# Nanobody variants against a hymenopteran PDZ domain-containing protein

The target is a PDZ domain-containing protein from Hymenoptera.

Target sequence: MILSREQQIGRPIMSVDIKLSRNDAQPWGLRLSGGVDFSFPLTVVRVTIGGLADKAGLRAGDVVIKLNGEPMHQLTHADAHNRLVNAGNDFELTVARDRIIRNVPQQ

Starting nanobody, numbered sequentially along the chain: QVQLVESGGGMVQPGGSLRLSCAASGFLYFFDFDSWVRRAPGKGPEWVSTIFSGFGFTFYADSVKGRFTISRDNAKNTLYLQMNSLKPEDTALYYCARGRLRVRTESEYDHWGQGTQVTVSS

Computed backbone of the complex, before any changes:
Amino acid sequence: MILSREQQIGRPIMSVDIKLSRNDAQPWGLRLSGGVDFSFPLTVVRVTIGGLADKAGLRAGDVVIKLNGEPMHQLTHADAHNRLVNAGNDFELTVARDRIIRNVPQQ
Amino acid sequence: QVQLVESGGGMVQPGGSLRLSCAASGFLYFFDFDSWVRRAPGKGPEWVSTIFSGFGFTFYADSVKGRFTISRDNAKNTLYLQMNSLKPEDTALYYCARGRLRVRTESEYDHWGQGTQVTVSS
């Protein structure tokens, strides 16, 4: 039996699913920077305190990896922005947050 | 405390290949990124390539795309740069550097290696 690439990874990726929902076109209260046309990935750089994104659990420093299950990390900034605009008033972001993954002692 | 030690530099003819290594000690964080930065004679530092340790995303300067490949082994906390089709203009002191993705400060490196020399000449 040959496992898929996703199954071969096997290790948990520290990711969080954030559901964003609004009743009208009010601002989400988030700002992104980064993308494949930058030297760093698509990252939440600001979350307005008390805003919709904040209440949904998004945090500054989160890296956006999926929108409604579809990859976002291969997009330019402009394409990622357009995907979010087109996602409407109810969507899910998958984001990564920082953690320790290895400690190699000095010799 | 993180320490970075480069190796693998040397002299090579144009068209040749070299593989650089950067051994790191200490903690590796998911949002750590490792870069290769080079300094040619008489020039300032030039960013070459970056890899994000947790994501595996890679980024390259236009001058090296298609010729260089950055990679890392998280279990060994070791960064690599495979350099193919080397040119005289690739001659430089190559440093590895580590930073962590931050919301307010971009492209800040917290730790630097001492550098390894690459010389490409006929």

Nothing here rests on measurement; every structure and every effect on binding is a prediction.

## CDR1 and CDR2 against the target's loops

Carrying Phe30Tyr, the binder is predicted to bind worse than the starting design. In CDR1, Phe30 lies against target Asp98, Arg99 and Ile101 and hydrogen-bonds through its backbone to that stretch. Tyrosine adds only a hydroxyl, yet the variant cannot be placed reliably, which may mean the site resists a longer or more polar ring. The start remains the working design.

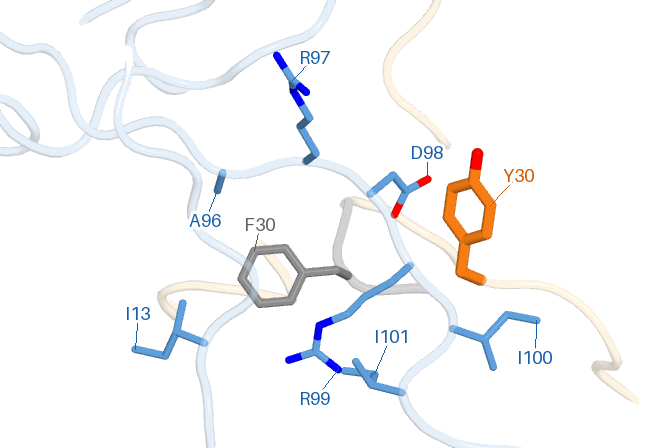
Phe30Tyr near target Asp98, Arg99 and Ile101, with the old side chain gray, the new one orange and target residues blue. Throughout, dashed lines are the polar contacts of just the one model drawn; the text follows the consensus of the predictions, so the two can differ.

With Ser53Pro, predicted binding improves greatly. The CDR2 serine only grazes target Ile101, whereas proline rests on target Ile9 in a shifted pose. Binder Leu28, Tyr29 and Phe31 gain contacts with target Ile9, Arg11 and Ile13 respectively, while framework Gln3 and Ser25 release target Gln106. Proline plausibly stiffens the loop and offers the isoleucine a nonpolar partner. This variant becomes the working design.

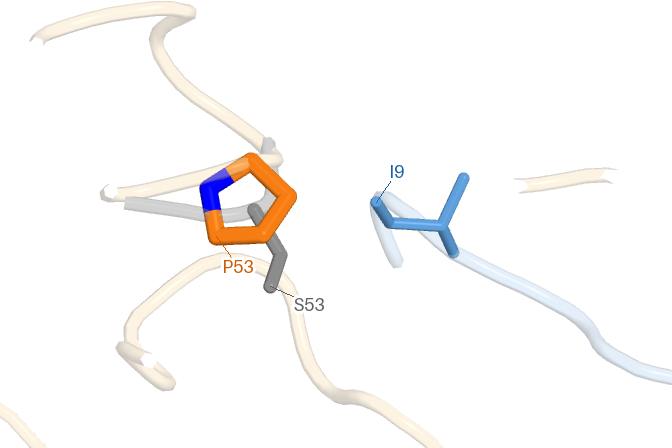
Ser53Pro beside target Ile9, with the old binder laid onto the new pose.

## Around target Phe40 and Pro41

Once Phe57Ile is made, the binder is expected to grip far more loosely than the working design. Phe57 in CDR2 spans target Pro41, Ile65 and His73, and isoleucine keeps only His73. Hydrophobicity alone seems insufficient here, perhaps because a short, branched side chain cannot cover the same surface as a ring. The mutation is dropped.

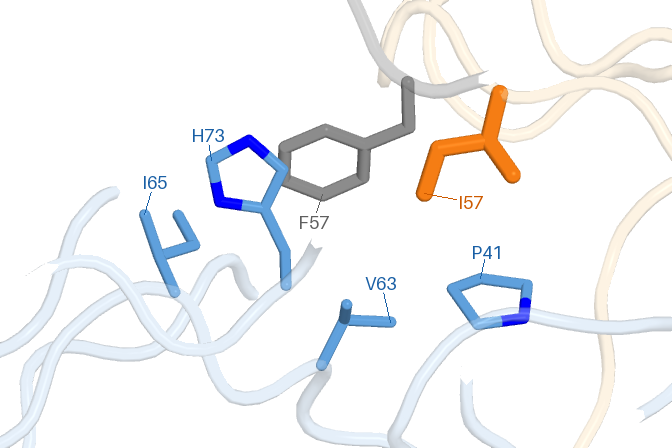
Phe57Ile among target Pro41, Val63, Ile65 and His73.

Relative to the working design, Phe57Asp is predicted to bind far worse. The ring that meets target Pro41, Ile65 and His73 is gone, and no dependable pose emerges. A likely reason is that aspartate is both small and costly to strip of water beside a largely nonpolar patch. Phe57 stays.

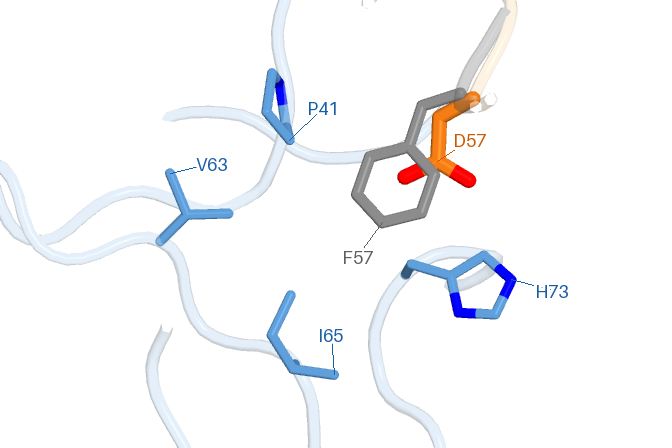
Phe57Asp laid onto the earlier pose, near target Pro41, Ile65 and His73.

Carrying Thr105Ser, the binder binds far worse than the working design in the model. Thr105 in CDR3 leans on target Phe40, while serine makes no lasting contact. The pose also moves, and binder Tyr29 loses target Arg11. The threonine methyl may help steady this particular arrangement, so that even a small loss of nonpolar bulk matters. Serine is not adopted.

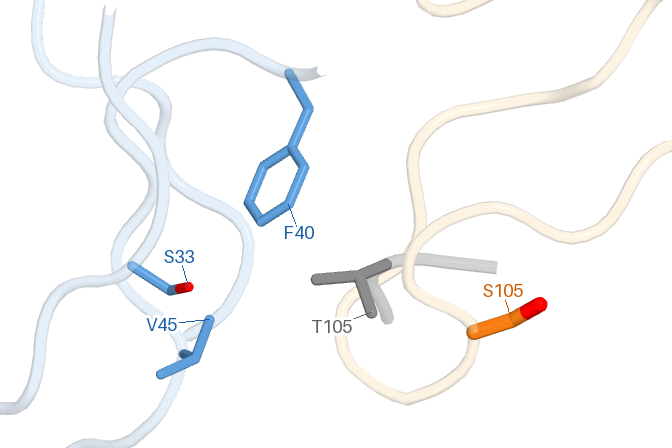
Thr105Ser with target Ser33, Phe40 and Val45.

## The target's terminal segments and the adjoining surface

With Phe27Ser, predicted binding is essentially unaffected. Phe27 only brushes target Gln8 and Arg11, and serine has no steady partner, so the ring appears to contribute little in this pose. Elsewhere, binder Phe31 gains target Ala96 and binder Arg100 forms a salt bridge with target Asp98, while binder Tyr29 loses target Arg11. The working design keeps Phe27.

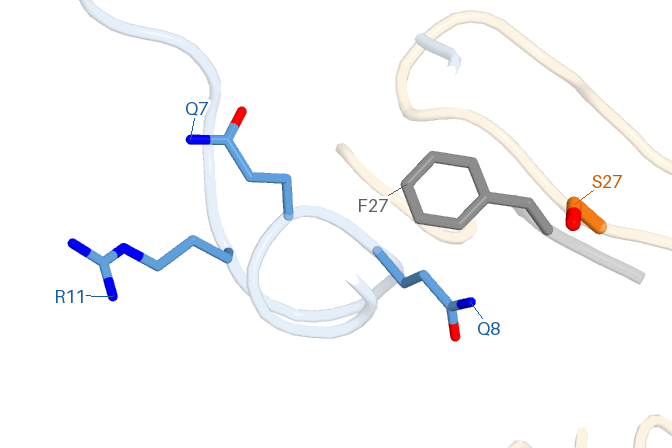
Phe27Ser beside target Gln7, Gln8 and Arg11.

Once Arg100Gln is made, the modelled grip is looser than that of the working design. Binder Arg100 sits near the like charge of target Arg102, and glutamine removes that pairing but scarcely reaches target Asp98. Binder Thr105 also loses target Phe40. Relieving repulsion ought to help, so the local contacts do not explain the result. Arginine is retained.

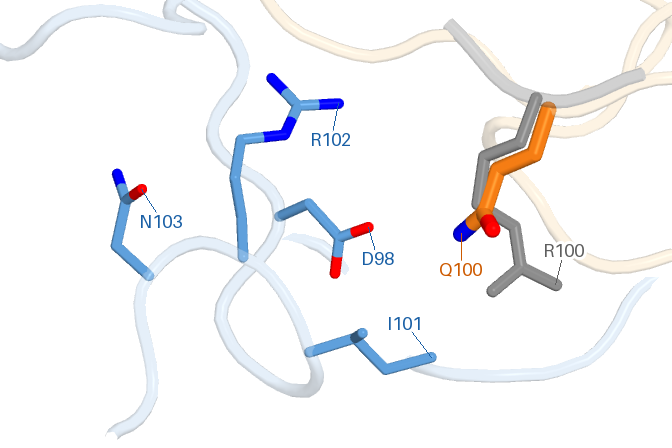
Arg100Gln near target Asp98, Ile101 and Arg102.

Relative to the working design, the combination of Gly26Gln, Phe27Tyr, Leu28His and Pro53Trp is expected to bind far worse. Beforehand, binder Gly26 and Phe27 make little or no contact, while Leu28 and Pro53 both rest on target Ile9. The variant has no reliable pose and is set aside. A polar histidine and a bulky tryptophan could disturb the packing around that isoleucine, but no single mutation can be blamed.

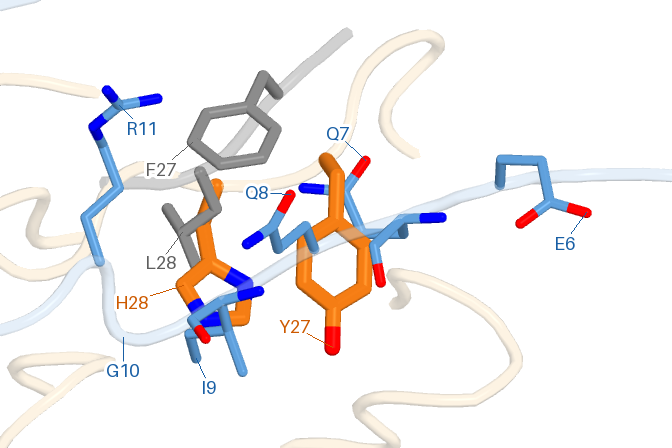
Phe27Tyr and Leu28His laid onto the earlier pose, along target Glu6 to Arg11.

Carrying Leu28Ile, Phe31Ile, Phe57Tyr and Ser107Gly, the binder is computed to bind far worse than the working design. Binder Ser107 merely skims target Ser39, but the others are well engaged: Leu28 with target Ile9, Phe31 with the patch around target Val63, and Phe57 with target Pro41, Ile65 and His73. No trustworthy complex results. Side-chain shape may matter at these sites, although the effects cannot be separated, and none of the mutations is kept.

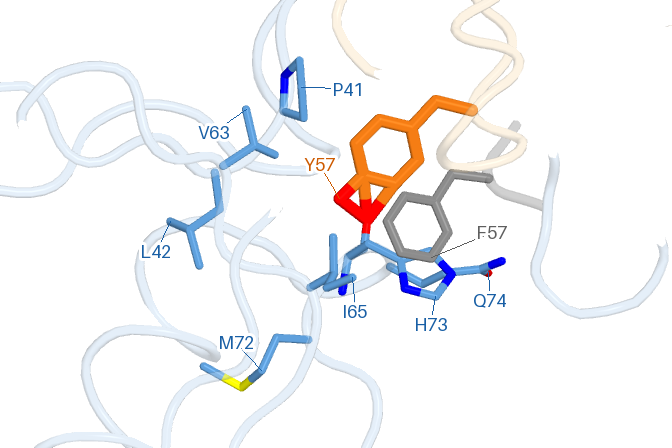
Phe57Tyr among target Pro41, Val63, Ile65 and His73.

With Phe30Trp, predicted binding suffers badly. In the working design Phe30 now lies on target Ile13, and the tryptophan variant finds no convincing placement. Together with the tyrosine result, this suggests that position 30 has little room for anything larger than phenylalanine. The working design is unchanged.

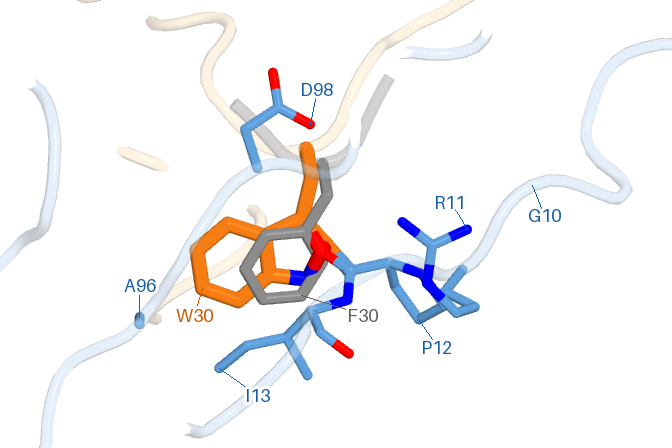
Phe30Trp near target Arg11, Pro12, Ile13 and Asp98.

Once Gly54Val is made, the binder is predicted to hold the target far more loosely than the working design does. Gly54 follows Pro53 in CDR2 and has only glancing contact with target Ile9. With valine the pose is uncertain, so the cause is unclear, but the loop may need glycine's backbone freedom or lack space for a branched side chain. Glycine stays.

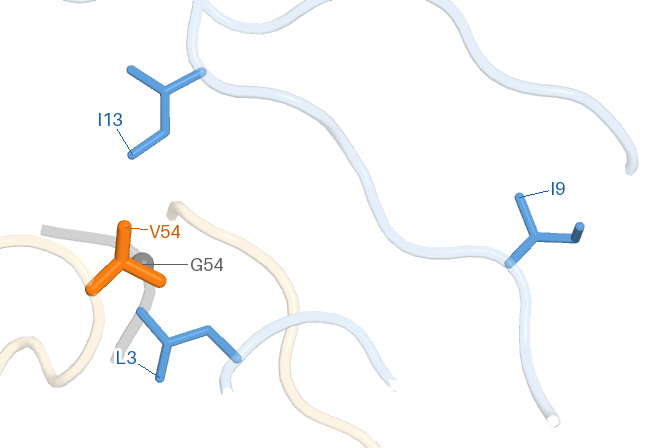
Gly54Val with target Leu3, Ile9 and Ile13.

Relative to the working design, Phe31Val probably binds far worse, according to the prediction. Phe31 reaches from CDR1 to target Ile13, Val63, Arg97 and Asp98, linking a strand to both terminal segments. Valine yields no settled pose and is presumably too short to span them, which also fits the earlier variant containing Phe31Ile. Phenylalanine is kept.

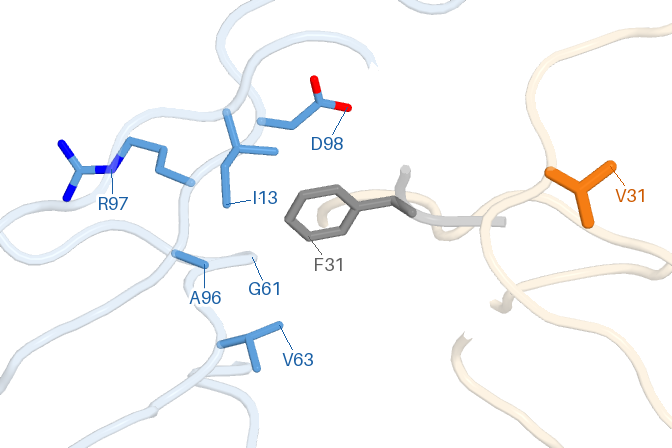
Phe31Val laid onto the earlier pose, among target Ile13, Val63, Arg97 and Asp98.

## The target loop from Gly35 to Pro41

Carrying Phe59Ile, the binder is expected to bind far worse than the working design. Phe59 in CDR2 covers target Val36 and the run from Phe38 to Pro41, whereas the isoleucine variant cannot be positioned with confidence. A branched aliphatic side chain may fit this loop less well than a flat ring does. The mutation is not carried forward.

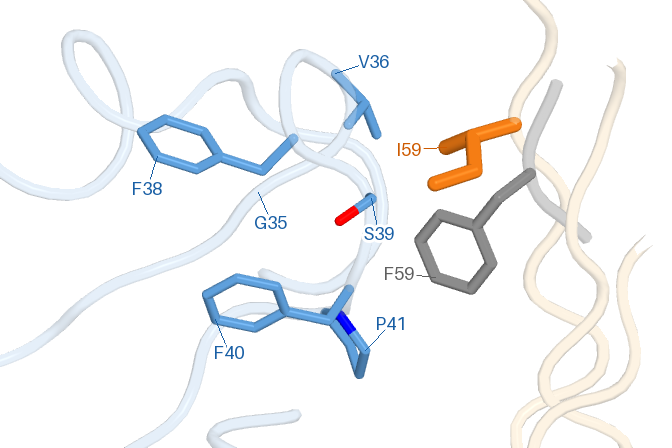
Phe59Ile against target Val36, Phe38, Ser39, Phe40 and Pro41.

With Phe30Leu, Asp34Glu, Phe59Ser and Thr105Leu together, predicted binding improves greatly. The pose shifts, and Ser59 replaces ring packing with hydrogen bonds to the backbone of target Val36 and Phe38. Leu30 keeps target Ile13 and adds packing and a backbone hydrogen bond with target Gln7. Leu105 gives up target Phe40 and only grazes target Ser33, while binder residue 34 has no steady contact in either form.

Nearby, binder Leu28 pairs its backbone with target Ile9, and binder Tyr29 trades target Arg11 for Glu6 and Gln7. Binder Phe31 and Phe57 lose target Ile13 and His73 respectively. The strand-like pairing along CDR1 and the serine's hydrogen bonds are both plausible sources of the gain, but no mutation is tested alone. All four enter the working design.

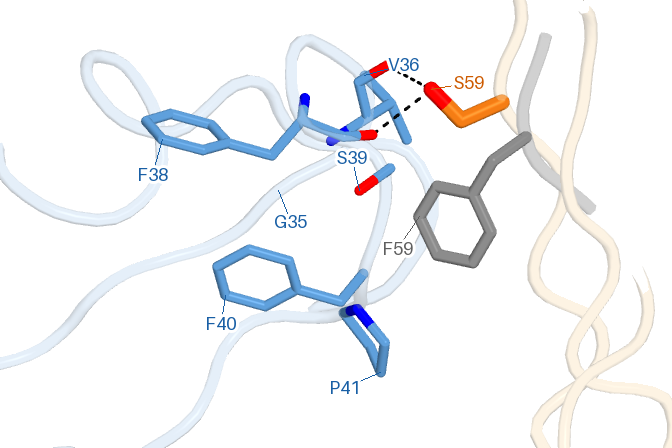
Phe59Ser beside target Val36, Phe38, Ser39 and Phe40.

Once Tyr29Ser, Phe57Leu, Ser59Leu and Leu105Arg are made, the computed grip is far looser than that of the new working design. The mutations remove the Tyr29 ring from target Glu6 to Gln8, the Phe57 ring from target Gly35, Val36 and Ser39 to Pro41, and the Ser59 hydroxyl from the target backbone. They also put a charge at the lightly engaged position 105. No credible pose remains, perhaps because several supports go at once, and the set is dropped.

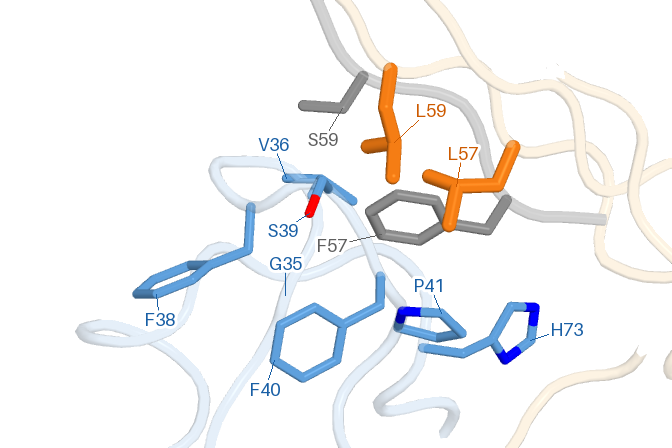
Phe57Leu and Ser59Leu with target Gly35, Val36 and Phe38 to Pro41.

## Target Glu6 to Ile9 and the CDR3 contacts

Relative to the working design, Arg100Asn is predicted to bind far worse. Binder Arg100 now forms salt bridges with target Glu6 and Asp98, and asparagine manages only a hydrogen bond to Glu6. The binder's own Arg102 picks up target Asp98, but its Phe55 loses target Ile13 and Ile65, and its Leu101 loses target Phe40. As with glutamine, a shorter, neutral amide seems a poor substitute near these acidic residues. Arg100 stays.

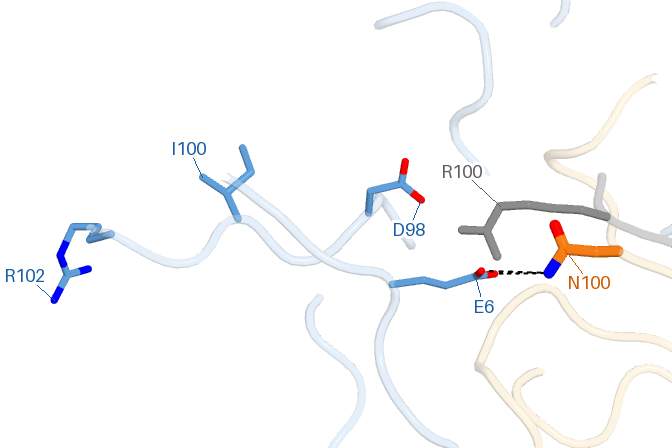
Arg100Asn with target Glu6, Asp98, Ile100 and Arg102.

Carrying Leu28Tyr, Tyr29Arg, Leu101His and Val103Trp, the binder is modelled as binding far worse than the working design. In CDR3, His101 keeps target Phe40 and adds a hydrogen bond to target Thr43, and Trp103 extends from target Ala60 to Gly61. In CDR1, however, positions 28 and 29 let go of target Glu6 to Ile9, and Phe27 and Leu30 lose target Gln8 and Gln7. That release appears to outweigh the added contacts, and the variant is not adopted.

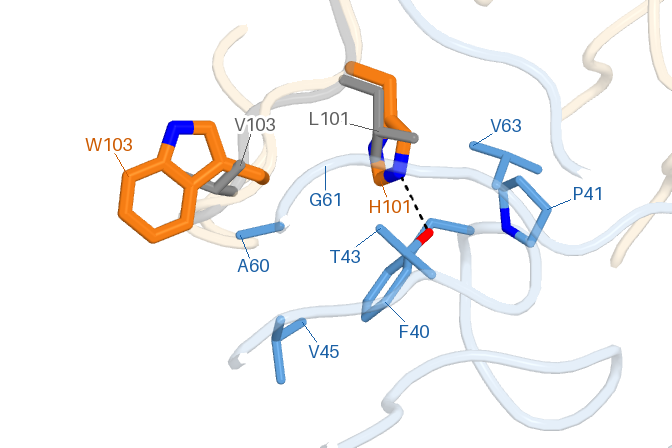
Leu101His and Val103Trp near target Phe40, Thr43, Ala60 and Gly61.

With Leu28Tyr alone, predicted binding suffers heavily. Tyrosine still touches target Ile9 but loses leucine's backbone hydrogen bond to it, and binder Tyr29 comes away from target Glu6, Gln7 and Gln8. The larger ring probably pushes the paired backbones out of alignment. This mutation could account for much of the preceding result, although it does not show that the others are harmless. Leu28 is kept.

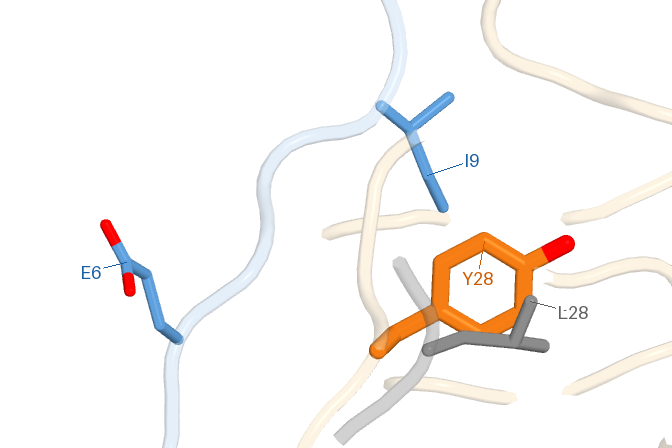
Leu28Tyr beside target Glu6 and Ile9.

## The whole interface

The best design overall carries Phe30Leu, Asp34Glu, Ser53Pro, Phe59Ser and Thr105Leu. It is predicted to bind far better than the start, with a confidently modelled interface.

Final sequence: QVQLVESGGGMVQPGGSLRLSCAASGFLYLFDFESWVRRAPGKGPEWVSTIFPGFGFTSYADSVKGRFTISRDNAKNTLYLQMNSLKPEDTALYYCARGRLRVRLESEYDHWGQGTQVTVSS

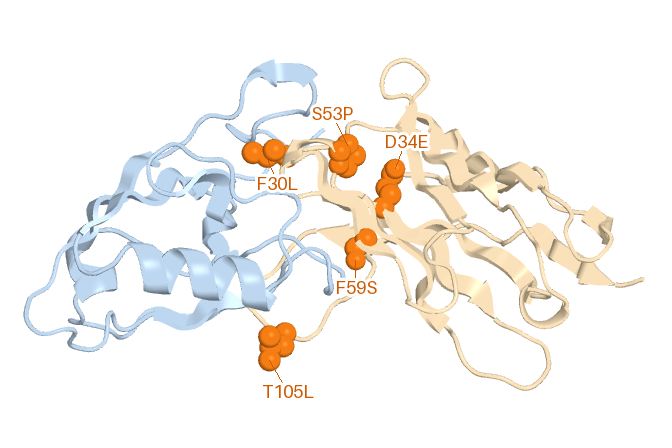
The final complex, with the target pale blue, the binder pale orange and side chains that differ from the start as orange spheres.

The predictions favor a CDR1 that runs along target Glu6 to Ile9, with binder Leu28 and Leu30 making backbone hydrogen bonds and Tyr29 packing between them. In CDR2 they favor proline at 53 followed by glycine at 54. They also favor phenylalanine at binder position 31, over target Val63 and Ala96 to Asp98, and at 57, over the target's Gly35 to Pro41 loop. In CDR3, the long, positive Arg100 suits target Glu6 and Asp98.

Support for the small, hydrogen-bonding Ser59, like that for Leu30, Glu34 and Leu105, comes only from their combination. Binder Phe52 covers target Phe40 and Pro41, and binder Phe55 covers target Ile13, Val63, Ile65 and Ala96, but neither is varied, so their importance is inferred from contacts alone.

On the binder, the predictions argue against tyrosine at 28, larger rings at 30, valine at 31 or 54, isoleucine or aspartate at 57, isoleucine at 59, neutral amides at 100 and serine at 105. They favor preserving the CDR1 backbone pairing and the fit of the aromatic rings over adding CDR3 contacts at their expense.